# Substitutions in a minibinder against a DUF5405 domain-containing protein

The target is a DUF5405 domain-containing protein.

Target sequence: MNINIGDKYIIESNAHDFILYEVRIVQQGKTAGQETKARLGYFSKLEQLIKALVSHDIKSDEINSFQDMQQKIENLALQCEKAFSEISK

Starting binder sequence: DEEDEEYEILLKYGFVLTMVPLVKQLKSPEETKEIRKLAKEAKKAVVKGDVKEADKLADKILKAIEKLLQ

Folding the sequences together gives this model.
């Protein structure tokens, strides 16, 4: 299983784990402009991965208000909905 | 702290709201009907800033998801 959540995150699965990645763009050097994957964690259950994803996304930017946090949550949920609707069996 | 509590409530809300689309792909529309309804109500509570109602609804959604994925 390999699922892209917007441009920011990737979920992969193997026989034993779900793996959460964050997509990053190289800012400097030979590979500037290329995408890389930073592994955020291994999870035995997908719901554990989702909990980690939400926490990471909220903490990755400065949050200055309740409305900022609410907006980030809504955006992430929308991106997950789009990504999960495309799951192939 | 109350700020820590509100932060934790919004994290719980974020978790359940993000789980809803996953559950929708794993289960039938009929099985997810209550969860989808509660998620709509939780969003309304959060937009209003009604943290107490959002916490109550997030807990209901959590329990419903746990039962469904059991």
């Amino acid at each position: 299983m390999n699922i892209n959540i917007g441009d920011k995150y990737i979920i992969e699965s193997n026989a034993h784990d779900f793996i959460l990645y964050e997509v990053r763009i190289v800012q400097q050097g030979k590979t500037a402009g290329q995408e890389t994957k930073a592994r955020l964690g291994y999870f035995s259950k997908l719901e554990q991965l989702i909990k980690a994803l939400v926490s990471h996304d909220i903490k990755s930017d400065e949050i200055n208000s309740f409305q900022d946090m609410q907006q980030k949550i809504e955006n992430l949920a929308l991106q997950c909905e789009k990504a999960f609707s495309e799951i192939s069996k | 702290d109350e700020e820590d509590e509100e932060y934790e409530i919004l994290l719980k809300y974020g978790f359940v709201l993000t789980m809803v689309p996953l559950v929708k792909q794993l289960k039938s529309p009929e099985e997810t009907k209550e969860i989808r309804k509660l998620a709509k109500e939780a969003k309304k509570a959060v937009v209003k800033g009604d943290v107490k109602e959002a916490d109550k609804l997030a807990d209901k959604i959590l329990k419903a998801i746990e039962k469904l994925l059991q």

All structures and effects below are computed rather than measured, so real binding may differ.

## The first helix and its flanking contacts

Leu10Val + Leu17Ala + Thr18Met is expected to reduce affinity sharply relative to the starting binder, which serves as the baseline. Originally, Leu10 rests against target Phe66 and Met69, Leu17 against target Glu74 and Ala77, and Thr18 against target Ile50, Val54 and Cys80. The variant cannot be placed reliably on the target. Shrinking the leucines may remove hydrophobic contact, and methionine may crowd its site, but these effects cannot be separated.

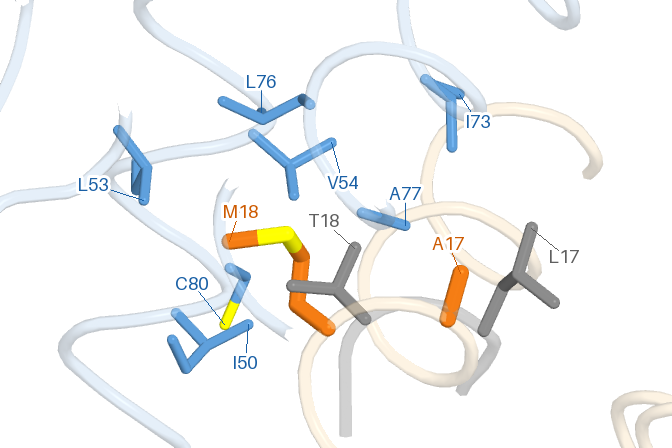
Thr18Met and Leu17Ala near target Ile50, Val54, Ala77 and Cys80, with old side chains gray, new ones orange and target residues blue. Each close-up shows one of several predicted models, with close polar atoms joined by dashes; the text goes by what most predictions agree on, which may be fewer bonds.

Gln25Ala + Val47Thr is expected to enhance affinity and becomes the baseline. Ala25 keeps the glutamine's contact with target Phe84 but loses target Ser85. On the binder's second helix, Val47 only grazes target Gln70, whereas the similarly sized threonine forms a hydrogen bond with it. That bond is a plausible source of the gain, although neither substitution is tested alone.

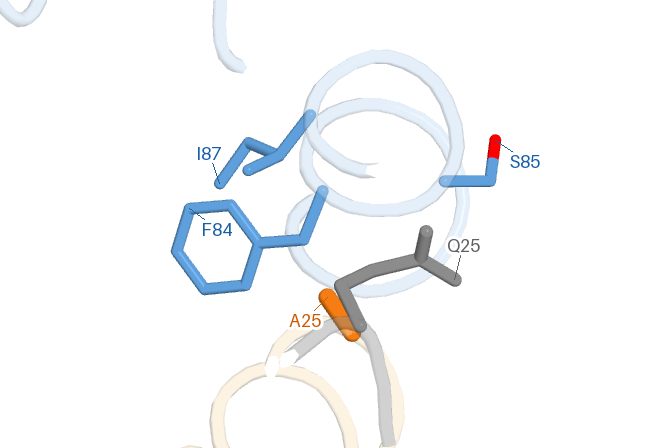
Gln25Ala beside target Phe84, Ser85 and Ile87.

For Gly14Met + Lys24Arg + Lys43Asn, a large reduction in affinity is expected. In the baseline, Gly14 lies close to target Val54 and Ile73, Lys24 forms a salt bridge with target Glu81, and Lys43 touches target Glu74. The variant yields no dependable binding geometry. Methionine may not fit where glycine allows a close approach, and asparagine removes a positive charge beside an acidic residue.

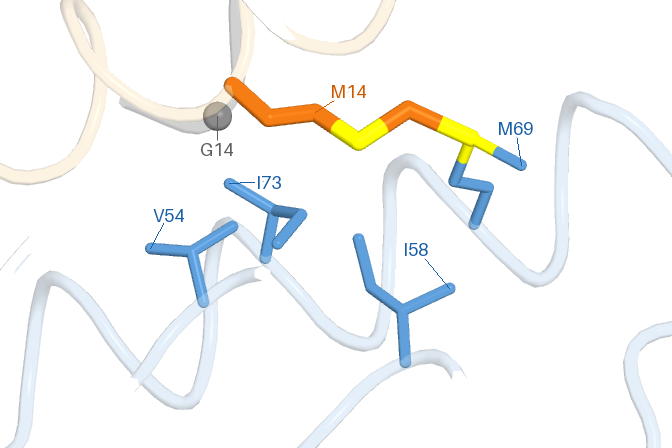
Gly14Met among target Val54, Ile58, Met69 and Ile73.

Pro21Val + Val51Ala is expected to reduce affinity. Val21 meets target Cys80, Glu81 and Phe84 just as proline does. On the binder's third helix, Ala51 loses the valine's contact with target Phe66, and elsewhere Tyr7 separates from target Ile58. Thinner hydrophobic coverage at this end of the interface may account for the decline.

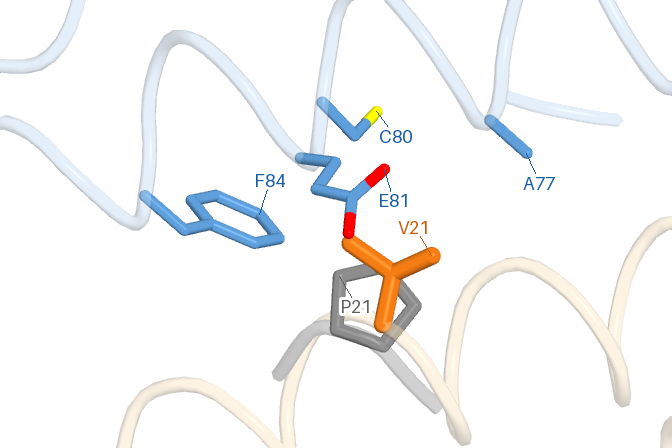
Pro21Val next to target Ala77, Cys80, Glu81 and Phe84.

Lys43Arg alone is expected to enhance affinity and is carried forward. Lysine simply lies against target Glu74 in the baseline, while arginine also forms a salt bridge, perhaps because its broad guanidinium group reaches the carboxylate more readily. Binder Leu22 also gains target Ile50. The improvement comes despite losses that include the bridge between Lys24 and target Glu81.

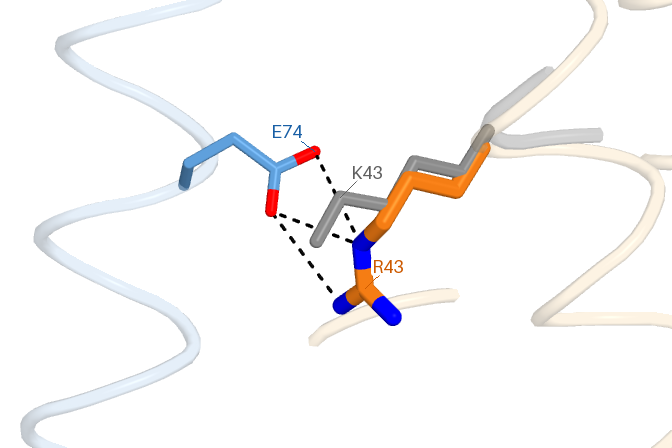
Lys43Arg beside target Glu74.

## The hydrophobic centre

Phe15Thr is expected to reduce affinity greatly. Both side chains contact target Ile50 and Lys51, but Leu11 loses target Met69 and Pro21 loses target Phe84. Replacing a large ring with a small polar group may loosen packing along the helix in this sequence context.

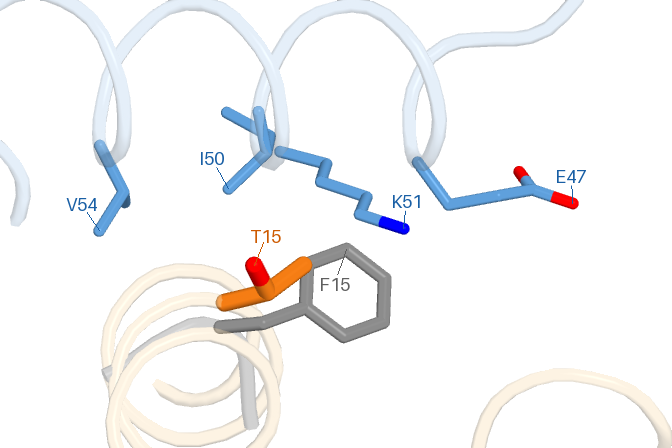
Phe15Thr near target Glu47, Ile50, Lys51 and Val54.

With Leu10Met + Phe15Thr + Thr18Ile, expected affinity is enhanced, and all three substitutions enter the baseline. Met10 retains target Phe66 and Met69 and extends to Gln70 and Ile73. Ile18 keeps target Ile50 and Cys80, gives up Val54, and adds Leu76, Ala77 and Phe84, a nonpolar setting suited to a side chain without a hydroxyl. Binder Leu11 shifts from target Met69 to Lys51, Val54 and Ser55.

Thr15 still touches target Ile50 and Lys51. Because it is strongly unfavorable alone, one or both of its companions apparently compensate for it.

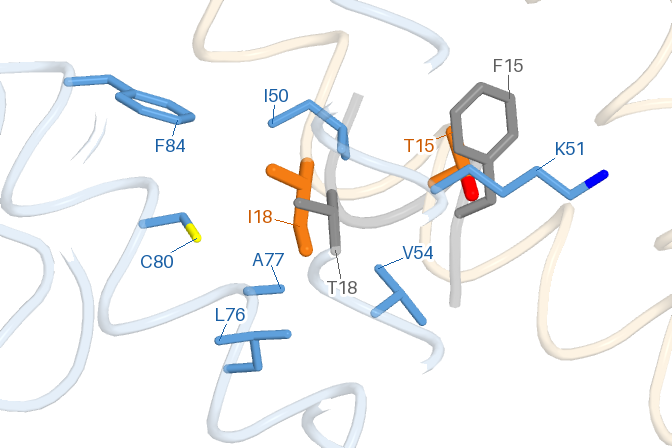
Thr18Ile and Phe15Thr with target Ile50, Lys51, Leu76, Cys80 and Phe84.

A steep reduction in affinity is expected from Ile18Leu. Leucine preserves contact with target Ile50, Leu76, Ala77 and Cys80, but both it and binder Ala25 lose target Phe84. Since leucine and isoleucine are isomers, the site seems to select for shape as well as hydrophobicity, favoring a branch close to the backbone.

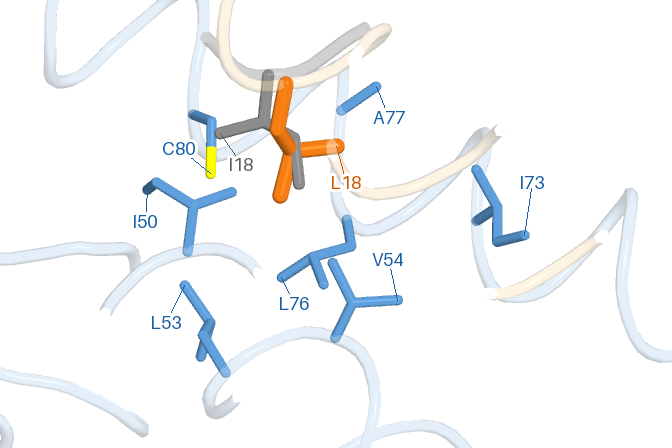
Ile18Leu among target Ile50, Leu76, Ala77 and Cys80.

## The borders of the hydrophobic face

Tyr13Ala + Pro21Ala + Arg43Lys is expected to reduce affinity substantially. Ala13 forfeits the tyrosine's packing against target Ile73 and its hydrogen bond to target Glu74. Lys43 only brushes that glutamate, where arginine forms a salt bridge. Ala21 keeps the proline's partners, target Glu81 and Phe84, so the losses around target Glu74 are the likelier explanation.

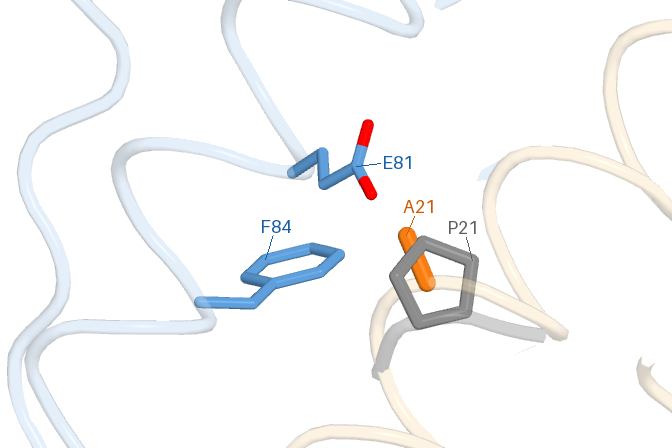
Pro21Ala beside target Glu81 and Phe84.

Under Tyr7Trp + Leu11Lys, expected affinity drops markedly. Trp7 adds target Ile58 to the tyrosine's contact with Met69. Leu11 spans target Lys51, Val54 and Ser55, but lysine retains only Ser55. A positive charge may be poorly suited to a site lined by valine and another lysine, although the bulkier tryptophan could also contribute.

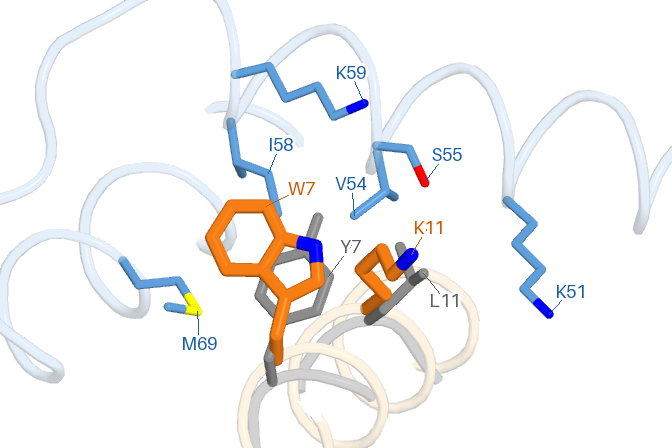
Tyr7Trp and Leu11Lys near target Lys51, Val54, Ser55, Ile58 and Met69.

Tyr7Thr + Leu17Glu + Glu66Tyr is expected to reduce affinity. Thr7 scarcely reaches the tyrosine's partner, target Met69, and Glu17 contacts target Ile73 in place of Ala77, bringing a charge against a nonpolar side chain. Tyr66 removes a negative charge near target Glu47 but makes no lasting contact. Any relief of repulsion appears outweighed by poorer packing.

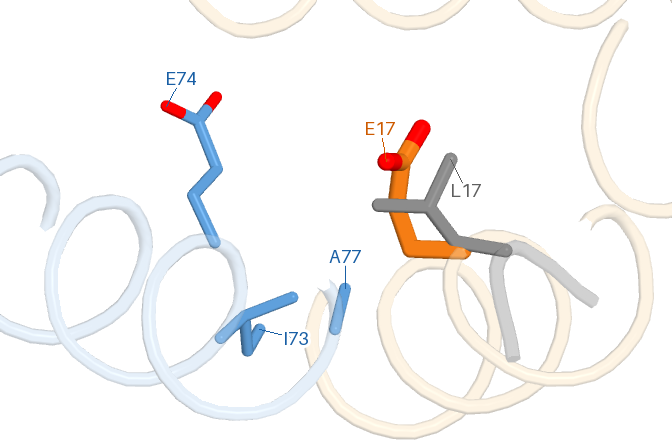
Leu17Glu with target Ile73, Glu74 and Ala77.

Ile18Met + Pro21Arg + Leu26Met brings a large expected reduction in affinity. In the baseline, Ile18 sits in the hydrophobic centre, Pro21 meets target Glu81 and Phe84, and Leu26 skims target Leu46. The variant's complex is too uncertain to assign contacts. Both variants carrying Met18 behave this way, which casts suspicion on it without isolating it.

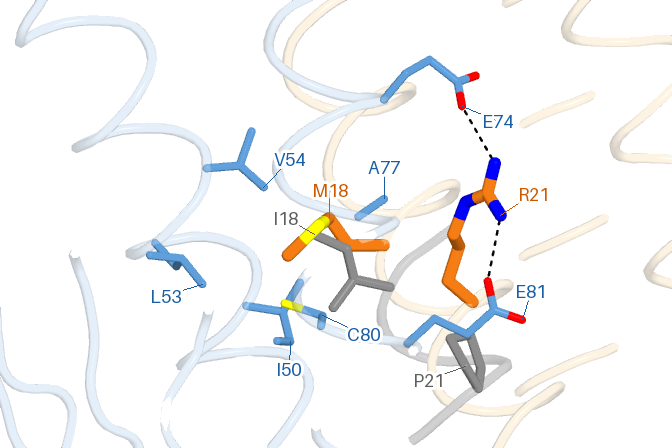
Ile18Met and Pro21Arg near target Ile50, Ala77, Cys80 and Glu81.

Met10Ile + Thr15Val + Leu22Ile is expected to reduce affinity strongly. Ile10 loses target Gln70 and Ile73, Val15 loses target Ile50, and Ile22 trades target Leu46 for Cys80. Binder Tyr13 also disengages from target Ile73 and Glu74. All three new side chains are hydrophobic, suggesting that the problem lies in their reach and shape.

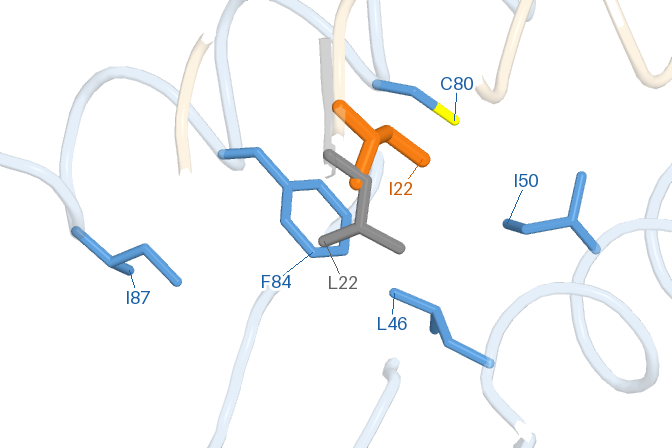
Leu22Ile among target Leu46, Ile50, Cys80 and Phe84.

## Around target Glu47 and the ends of the interface

Much lower affinity is expected for Tyr7Leu + Met19Phe + Leu62Tyr. Leu7 makes only glancing contact with target Met69, against which tyrosine packs. Phe19 keeps target Glu47 and Ile50 but loses Leu46, while Tyr62 touches target Glu47 as leucine does. Binder Thr15 and Leu22 both lose target Ile50, possibly because the new rings disturb nearby packing.

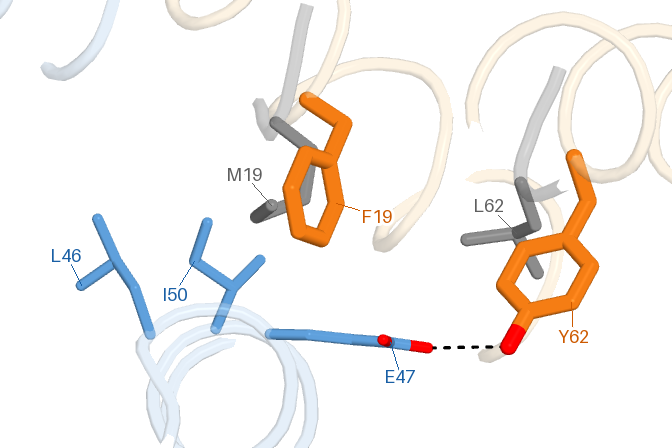
Met19Phe and Leu62Tyr beside target Leu46, Glu47 and Ile50.

Glu66Asp is expected to leave affinity essentially unchanged and is not adopted. Either side chain places a negative charge near target Glu47, so shortening it presumably does little to alter any repulsion.

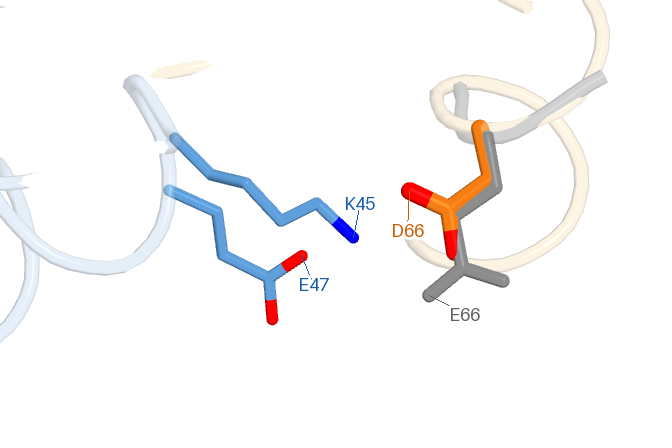
Glu66Asp near target Lys45 and Glu47.

Pro21Leu + Leu22Phe + Val51Phe is expected to enhance affinity and becomes the baseline. Leu21 adds target Ala77 to Glu81 and Phe84, and may suit the helix better than proline. Phe22 keeps target Leu46 and Phe84 while exchanging Ile50 for Ile87. At the opposite end, Phe51 reaches target Phe66, which Val51 no longer contacts consistently. Larger nonpolar side chains seem to cover both ends more fully, though their individual contributions are unresolved.

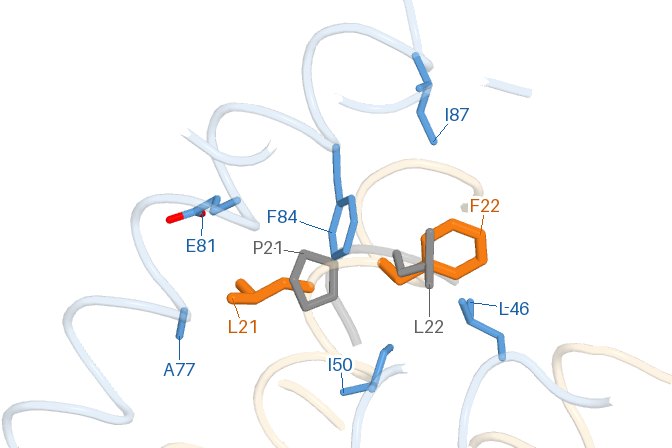
Leu22Phe and Pro21Leu with target Leu46, Ala77, Phe84 and Ile87.

## The whole interface

This last variant is the best overall, with predicted affinity far above that of the starting binder. It carries Leu10Met + Phe15Thr + Thr18Ile + Pro21Leu + Leu22Phe + Gln25Ala + Lys43Arg + Val47Thr + Val51Phe.

Final binder sequence: DEEDEEYEIMLKYGTVLIMVLFVKALKSPEETKEIRKLAKEARKAVTKGDFKEADKLADKILKAIEKLLQ

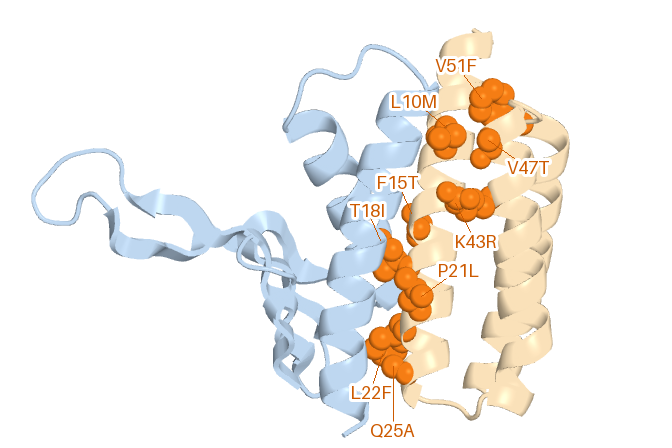
The final complex, with the target pale blue, the binder pale orange and side chains that differ from the start as orange spheres.

The predictions favor a binder whose first helix presents a closely fitted hydrophobic face. Ile18 occupies the centre, among target Ile50, Leu76, Ala77, Cys80 and Phe84. Binder Leu21 and Phe22 cover target Phe84 at one end, while Met10 and Phe51 cover target Phe66 at the other, with binder Tyr7, Leu11, Leu17 and Met19 extending the packing. Along the polar edge, Arg43 and Tyr13 engage target Glu74, and Thr47 hydrogen-bonds to target Gln70. Of these preferences, only isoleucine over leucine at 18 and arginine over lysine at 43 rest on single substitutions.

The predictions disfavor Leu18 in the binder, as well as Thr15 without the accompanying changes at positions 10 and 18. Less directly, the combined variants argue against methionine at binder positions 14 and 18, charges at 11 and 17, and trimming 13 or 51 to alanine.